Student: The target is a DUF4160 domain-containing protein from Alphaproteobacteria.

Target sequence: MPTIKQFADCRIVIYFDDHDPPHFHVITSDRREAIVRISDCEVLTGLAAREFAEAHAWAMANRELLLARWKEFN

Starting minibinder: GPPSAAEINLIINTIEDLRRDIRKTRRDIRQTQRQIRQARRQGGPGETPGQRLRRLRRRLRKLRRNLRILQQDLRENIIALAAALAA

Backbone model:
């Protein structure tokens, strides 16, 4: 699973061959996870956005990049 | 400042995940190559031999691209780990 961006205690990852809607995963250093929809950066499952606030803010500012990576890998 | 223990653990976990993904992707490439050899001799359910061969070649190109991406990610993370440990 390619890492899109790494932060101090989590990373944003987009998997190959994943299902719609376009989404990314946030994975923490202790292996906790959130699934986040790219279109509006809404958390679909897992951690709340406040638990990865820096990554969430970055994702909101970089949705076009995230969508491009999604299309590249899916 | 110097990287935290959490940052170093994240890099280590990423390397472990990438190694696992690379192994799986290599297995999938070998399986697809075997299926391509079989498709040159036999059609399959719902596909002519030509249709199956084209589909399998597309899959092989995609898997090889995926492998290159994972290998580059692994190299970058190994470098990042070395830099973090040296700090």
């Amino acid at each position: 699973m390619p890492t899109i961006k790494q932060f101090a205690d989590c990373r944003i990852v987009i998997y190959f061959d994943d299902h719609d809607p376009p989404h990314f995963h946030v994975i923490t250093s202790d292996r906790r996870e959130a699934i986040v929809r790219i279109s509006d950066c809404e958390v679909l499952t897992g951690l709340a956005a406040r638990e990865f606030a820096e990554a969430h803010a970055w994702a909101m500012a970089n949705r076009e990049l995230l969508l491009a990576r999604w299309k590249e890998f899916n | 400042g110097p990287p935290s223990a959490a940052e170093i653990n994240l890099i280590i976990n990423t390397i472990e995940d990438l190694r696992r993904d690379i192994r799986k992707t290599r297995r999938d490439i070998r399986q697809t190559q075997r299926q391509i050899r079989q498709a040159r001799r036999q059609g399959g359910p719902g596909e002519t031999p030509g249709q199956r061969l084209r589909r399998l070649r597309r899959r092989l190109r995609k898997l090889r691209r995926n492998l290159r991406i994972l290998q580059q990610d692994l190299r970058e993370n190994i470098i990042a780990l070395a830099a973090a440990l040296a700090a």

Tutor: All structures and binding effects discussed here are computed predictions rather than measurements.

Student: What does Glu7Leu/Asn66Val do to the starting binder?

Tutor: It is predicted to impair binding. In the binder's first helix, Glu7 rests against target Ala8, whereas leucine only grazes that loop. In the second helix, Val66 keeps the asparagine's contact with target Phe16. Binder Asn13 gains a hydrogen bond to target Arg31, but binder Ile69 loses target Phe73. The added hydrophobicity seems to buy no better fit, and the starting sequence remains the working design.

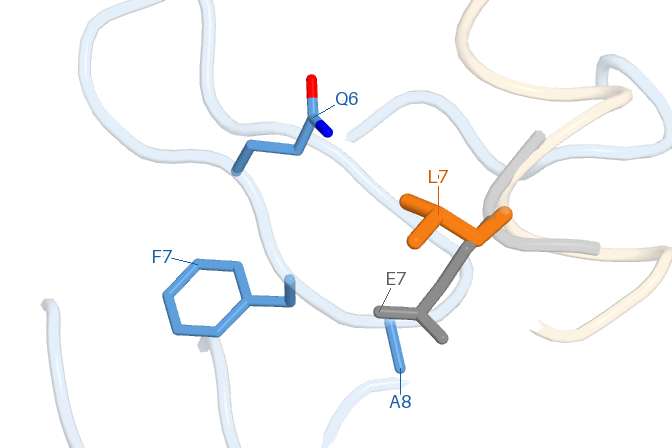
Glu7Leu near target Gln6, Phe7 and Ala8, with the old side chain gray, the new one orange and target residues blue. Only one of the repeated predictions is pictured each time, with dashes for its possible hydrogen bonds; only those that persist from model to model count as bonds in the text.

Student: How about Gln31Arg/Asp73Glu?

Tutor: This variant outperforms in silico and becomes the working design. Binder position 31 has no lasting target contact before or after. In the second helix, Asp73 hydrogen-bonds to the backbone of target Thr3. Glutamate keeps that bond, adds another to Thr3, and lies against target Pro2 and Thr3, though binder Ile69 lets go of Pro2. Its extra reach plausibly explains the gain, but the two replacements are not separated.

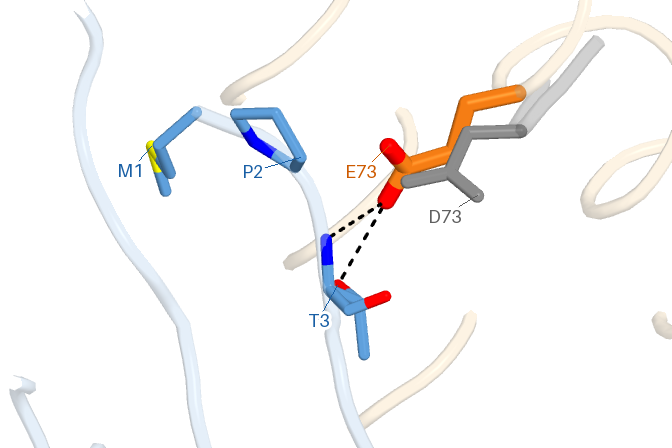
Asp73Glu beside target Met1, Pro2 and Thr3.

Student: And Asn66Arg/Glu73Asp?

Tutor: The calculation disfavors it. Arg66 stays against target Phe16 and adds a salt bridge to target Asp17, while binder Ile69 regains target Pro2. The shorter Asp73, however, retains only the backbone hydrogen bond to target Thr3. That loss may outweigh the new bridge, so Glu73 and Asn66 stay.

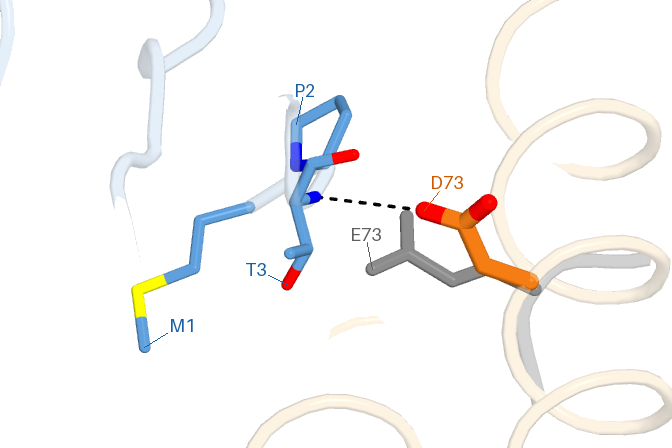
Glu73Asp with target Met1, Pro2 and Thr3.

Student: What happens with Asp17Asn/Ile69His?

Tutor: It is predicted to be strongly deleterious, and no reliable complex emerges. In the working design, binder Asp17 touches target Met1 and forms salt bridges with target Arg11 and Arg31, while binder Ile69 nestles against target Phe16 and Phe73. Asparagine removes the charge, and histidine brings polarity to an aromatic patch. Either could account for the drop.

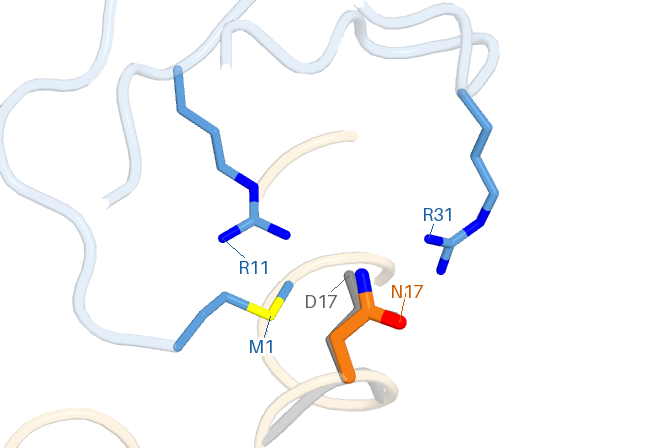
Asp17Asn with target Met1, Arg11 and Arg31, the variant laid onto the earlier design's pose.

Student: What about Ser4Ala/Glu73Lys?

Tutor: The variant underperforms in silico, and the binder docks differently. Ser4, in a binder loop, skims target Ala8, and alanine loses even that. Lys73 gives up glutamate's contacts with target Pro2 and Thr3 and lies against target Phe16 instead. Lysine's ammonium group cannot accept hydrogen bonds as a carboxylate does, which may explain the shift.

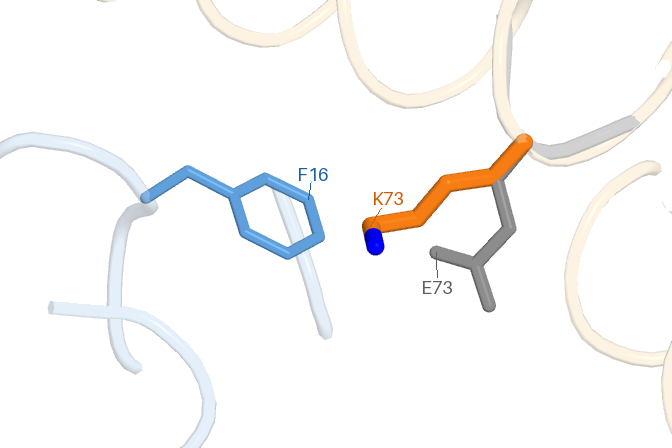
Glu73Lys and target Phe16, with the old binder laid onto the new pose.

Student: How does Arg65Phe/Asn66Thr fare?

Tutor: It is strongly disfavored by the calculation. Binder Arg65 hydrogen-bonds to the backbone of target Glu72, and phenylalanine trades that bond for contact with target Phe16 and Phe73. Thr66 still touches Phe16. Losing the bond may matter, as may putting a helix-unfriendly, beta-branched residue at 66, but the contacts hardly explain so large a drop.

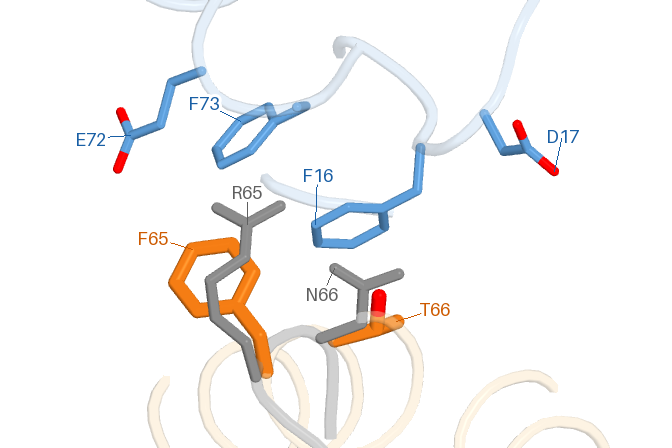
Arg65Phe/Asn66Thr among target Phe16, Asp17, Glu72 and Phe73.

Student: And Glu16Trp/Asn66Val?

Tutor: That pair is predicted to impair binding. Binder Glu16 forms a salt bridge with target Arg31, whereas tryptophan finds no stable partner. Val66 holds on to target Phe16, but binder Ile69 loses it. New links, from binder Arg59 to target Asp17 and from binder Lys62 to the backbone of target Phe73, apparently do not compensate.

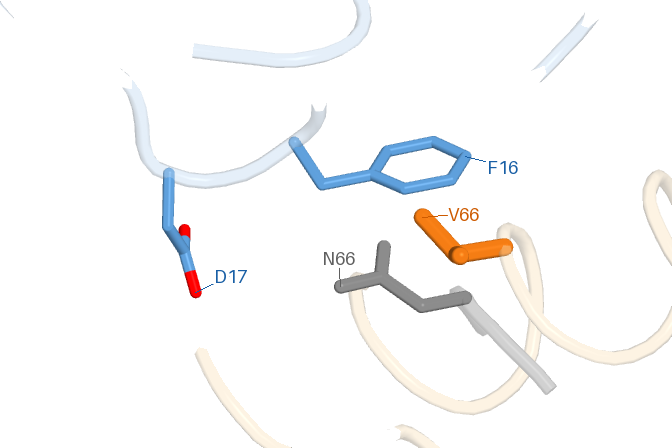
Asn66Val next to target Phe16 and Asp17.

Student: What comes of Ala6Met/Leu70Tyr?

Tutor: It is predicted to be neutral, so the working design is unchanged. Met6 touches target Asp9, as alanine does. Tyr70 preserves leucine's contacts with target Met1 and Phe16 and adds a hydrogen bond to the Met1 backbone. Both sites seem to have room for larger side chains, with no evident net reward.

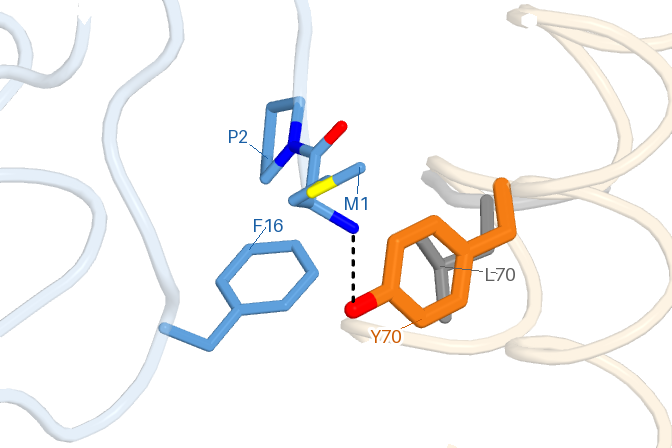
Leu70Tyr alongside target Met1, Pro2 and Phe16.

Student: What about Asn13Met/Glu73Asp?

Tutor: It underperforms in silico. Binder Met13 lies against target Ser29 and Arg31 but cannot reproduce asparagine's hydrogen bond to the Ser29 backbone. Asp73 again keeps only its bond to the backbone of target Thr3. Binder Ile69 recovers target Pro2, while binder Glu16 loses its bridge to Arg31. Polar contacts suffer on both helices, so either replacement could be responsible.

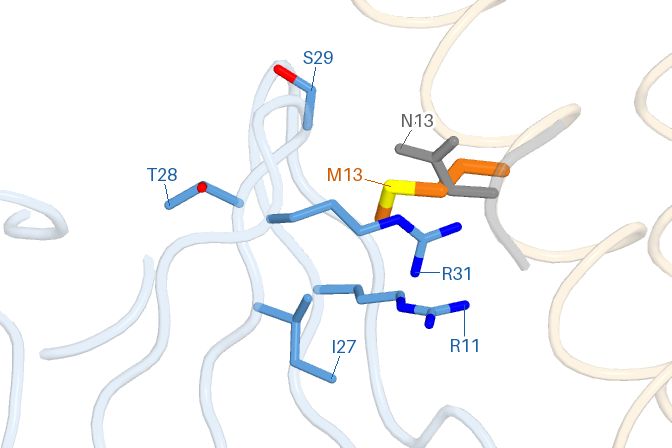
Asn13Met with target Arg11, Ile27, Thr28, Ser29 and Arg31.

Student: And Ala6Arg/Arg65Tyr?

Tutor: The calculation finds little difference, and neither is adopted. Arg6 only brushes target Ala8, Asp9 and Ser29, and binder Leu10 loses Asp9. Tyr65 hydrogen-bonds to target Glu72, whose backbone the arginine engages, and binder Lys62 gains a bond to the backbone of target Phe73. Tyrosine's hydroxyl may preserve a role that phenylalanine cannot, though the partner replacements differ.

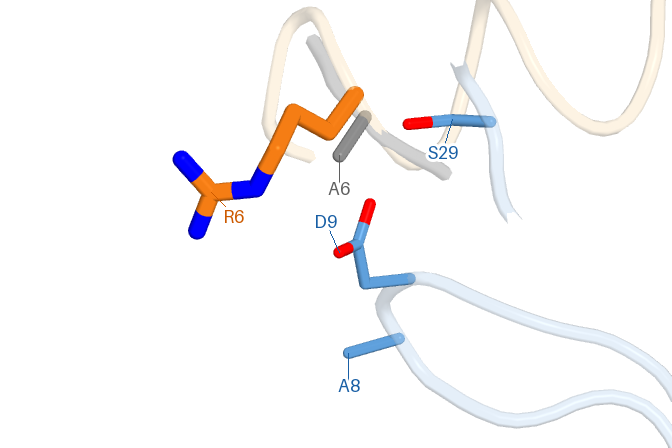
Ala6Arg near target Ala8, Asp9 and Ser29.

Student: What does Leu10Gln/Asn66Leu do?

Tutor: It is predicted to impair binding severely, leaving the binder without a dependable placement. Binder Leu10 normally fits among target Gln6, Asp9, Cys10, Arg11 and Ser29. Although these are largely polar, their backbones and side-chain carbons can cradle a nonpolar group, and a glutamine amide may be costly to bury there. Leu66, replacing the asparagine beside target Phe16, could also contribute.

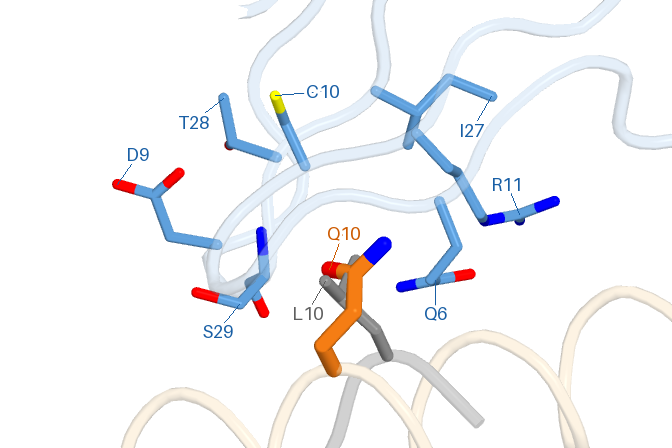
Leu10Gln amid target Gln6, Asp9, Cys10, Arg11, Ile27, Thr28 and Ser29.

Student: How about Leu10Ile/Asn66Gln?

Tutor: This variant is disfavored by the calculation. Ile10 reaches the same target residues as leucine, and Gln66 keeps target Phe16 while adding a hydrogen bond to target Asp17. The contacts do not explain the decline.

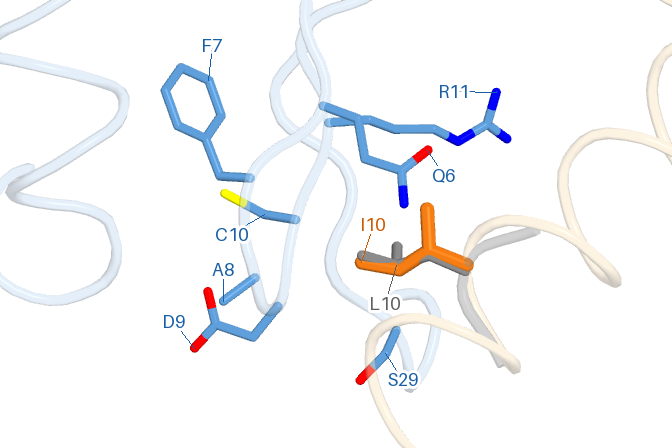
Leu10Ile with target Gln6, Phe7, Ala8, Asp9, Cys10, Arg11 and Ser29.

Student: And Thr14Asp/Lys62Asn?

Tutor: It underperforms badly in silico, with no trustworthy arrangement of the complex. In the working design, binder Thr14 touches and hydrogen-bonds to target Arg11, and binder Lys62 forms a salt bridge with target Asp17. Asparagine cannot supply that positive charge. Aspartate might seem a natural partner for Arg11, but it may lack threonine's fit or repel binder Asp17, a helical turn away.

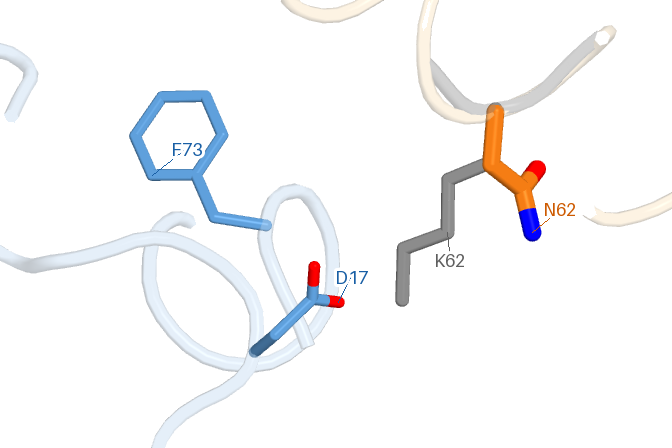
Lys62Asn with target Asp17 and Phe73, the variant laid onto the earlier design's pose.

Student: What happens with Leu70Asp/Glu73Arg?

Tutor: The calculation heavily disfavors it and cannot place the binder with confidence. Aspartate puts a charge where binder Leu70 meets the nonpolar side chains of target Met1 and Phe16. Arginine removes the carboxylate that bonds to target Thr3. Both plausibly disrupt the hold on the target's N-terminal segment.

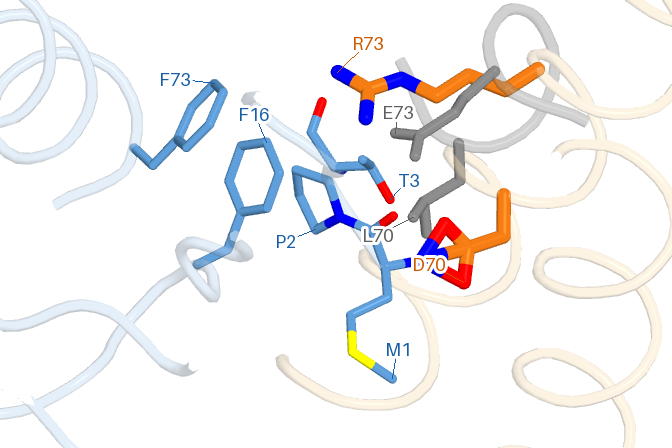
Leu70Asp/Glu73Arg with target Met1, Pro2, Thr3, Phe16 and Phe73.

Student: What about Leu18Asp/Arg40Lys?

Tutor: It is predicted to improve binding and becomes the working design. Binder position 18 only skims target Met1 with either side chain, and position 40 makes no consistent target contact. Binder Thr14 loses its packing against target Arg11 but keeps the hydrogen bond. These contacts leave the gain unexplained. An acid near the target's N-terminus and arginines might help electrostatically, but that is conjecture.

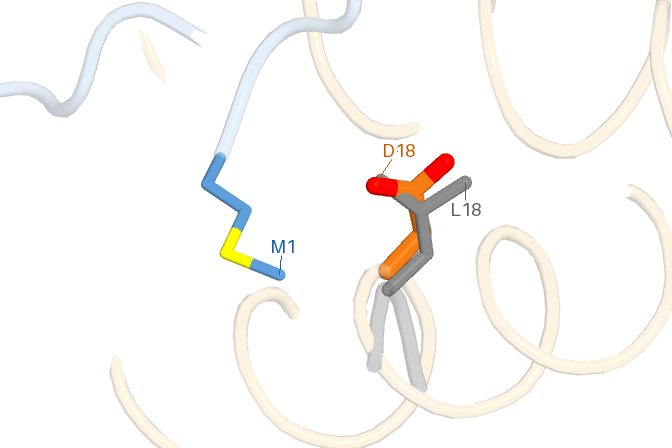
Leu18Asp near target Met1.

Student: And Glu7Lys/Lys62Glu?

Tutor: The pair is predicted to be deleterious. Lys7 exchanges glutamate's contact with target Ala8 for glancing ones with target Gln6 and Ala8. At binder position 62, the salt bridge to target Asp17 gives way to two negative charges close together. That repulsion is the likelier cause.

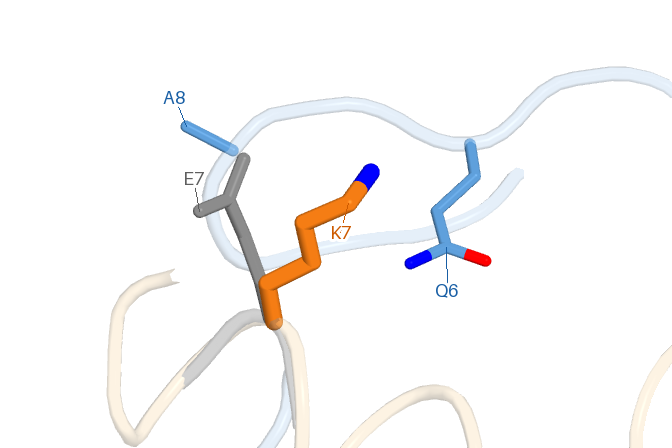
Glu7Lys beside target Gln6 and Ala8.

Student: How does Asp17Pro/Glu73Leu fare?

Tutor: It is predicted to be highly deleterious, and no credible binding mode appears. Proline removes the acid that pairs with target Arg11 and Arg31, and may distort the binder's first helix. Leucine's side chain cannot make Glu73's hydrogen bond to the backbone of target Thr3. Each helix thus loses a polar attachment.

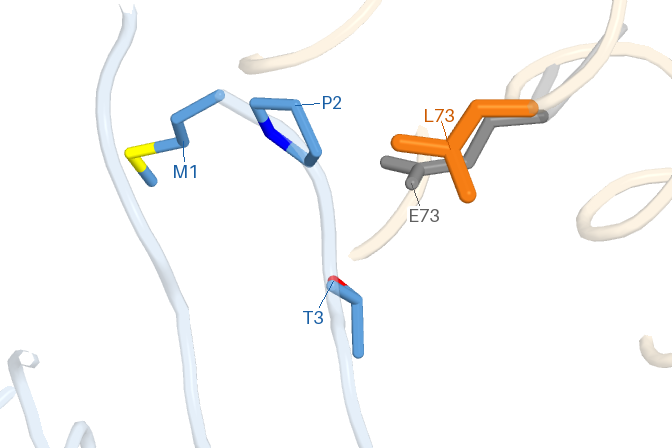
Glu73Leu with target Met1, Pro2 and Thr3, the variant laid onto the earlier design's pose.

Student: What about Glu7Arg/Leu10Ile?

Tutor: It performs about as well in silico, so the working design stands. Where Glu7 rests on target Ala8, Arg7 makes a backbone-to-backbone hydrogen bond with it, and also touches and bonds to target Gln6. Ile10 keeps leucine's neighbors. Binder Thr14 and Asn77 gain bonds to Gln6, and binder Glu73 settles against target Thr3. Either isoleucine is tolerated, or these additions offset its cost.

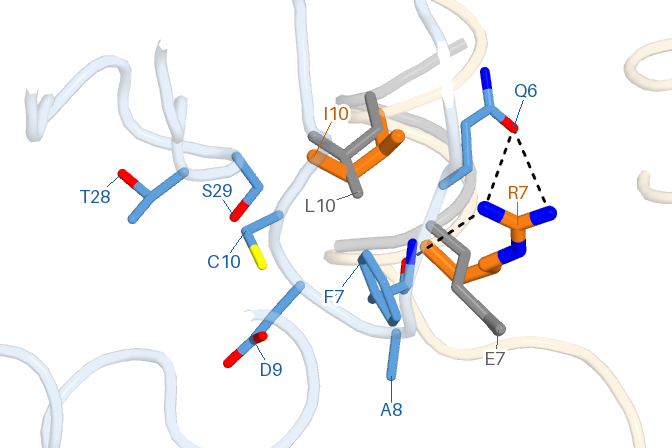
Glu7Arg/Leu10Ile with target Gln6, Phe7, Ala8, Asp9, Cys10, Thr28 and Ser29.

Student: And Thr14Leu/Asp18Thr?

Tutor: It is predicted to impair binding greatly. Leu14 lies against target Thr3 and Arg11 but loses threonine's hydrogen bond to Arg11, and binder Leu10 loses touch with that arginine too. Thr18 gives up aspartate's faint contact with target Met1. Together with the aspartate variant at 14, this suggests a preference there for a small hydroxyl side chain, although losing the charge at 18 may also count.

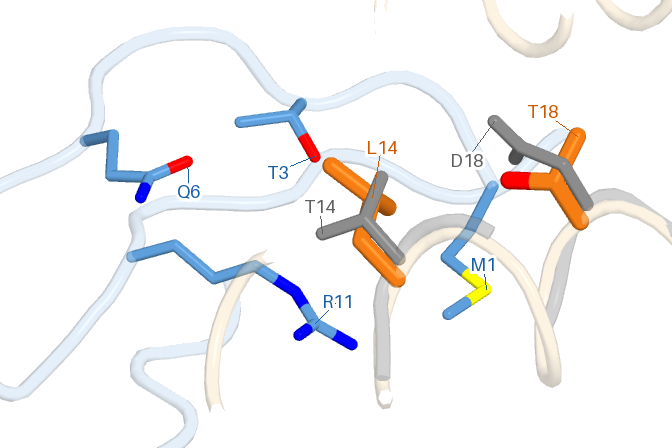
Thr14Leu/Asp18Thr with target Met1, Thr3, Gln6 and Arg11.

Student: Which design comes out best overall?

Tutor: The one carrying Leu18Asp/Gln31Arg/Arg40Lys/Asp73Glu. It far outperforms the starting binder in silico, and its interface is predicted with confidence.

Final sequence: GPPSAAEINLIINTIEDDRRDIRKTRRDIRRTQRQIRQAKRQGGPGETPGQRLRRLRRRLRKLRRNLRILQQELRENIIALAAALAA

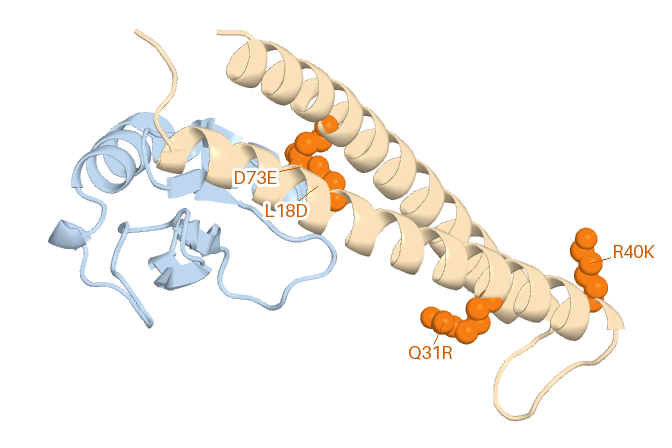
The whole final complex, with the target pale blue, the binder pale orange and side chains that differ from the start as orange spheres.

Student: So what does this target want from a binder?

Tutor: Every variant changes two residues, so individual preferences are inferences. On the binder's first helix, the predictions favor an aliphatic residue at 10, leucine or possibly isoleucine, and an acid at 17 for target Arg11 and Arg31. They also favor compact hydrogen bonders: Asn13 for the backbone of target Ser29, and Thr14 for Arg11. Binder Asp21 bonds to the backbone of target Met1, but its importance is untested.

On the second helix, they favor a positive charge at 62 opposite target Asp17, and arginine or tyrosine at 65 to bond with target Glu72. Ile69 and Leu70 supply nonpolar surface against target Phe16, with Ile69 also reaching target Phe73, and tyrosine appears acceptable at 70. Asn66 is worth keeping, since every variant replacing it falls behind. Position 73 seems best served by glutamate, which reaches target Pro2 and the Thr3 backbone.

The predictions argue against removing the charges at binder positions 17, 62 and 73, putting polar or charged groups in place of Leu10, Ile69 or Leu70, and trading hydrogen bonds for hydrophobic bulk. Extra contacts alone do not reliably earn a better prediction.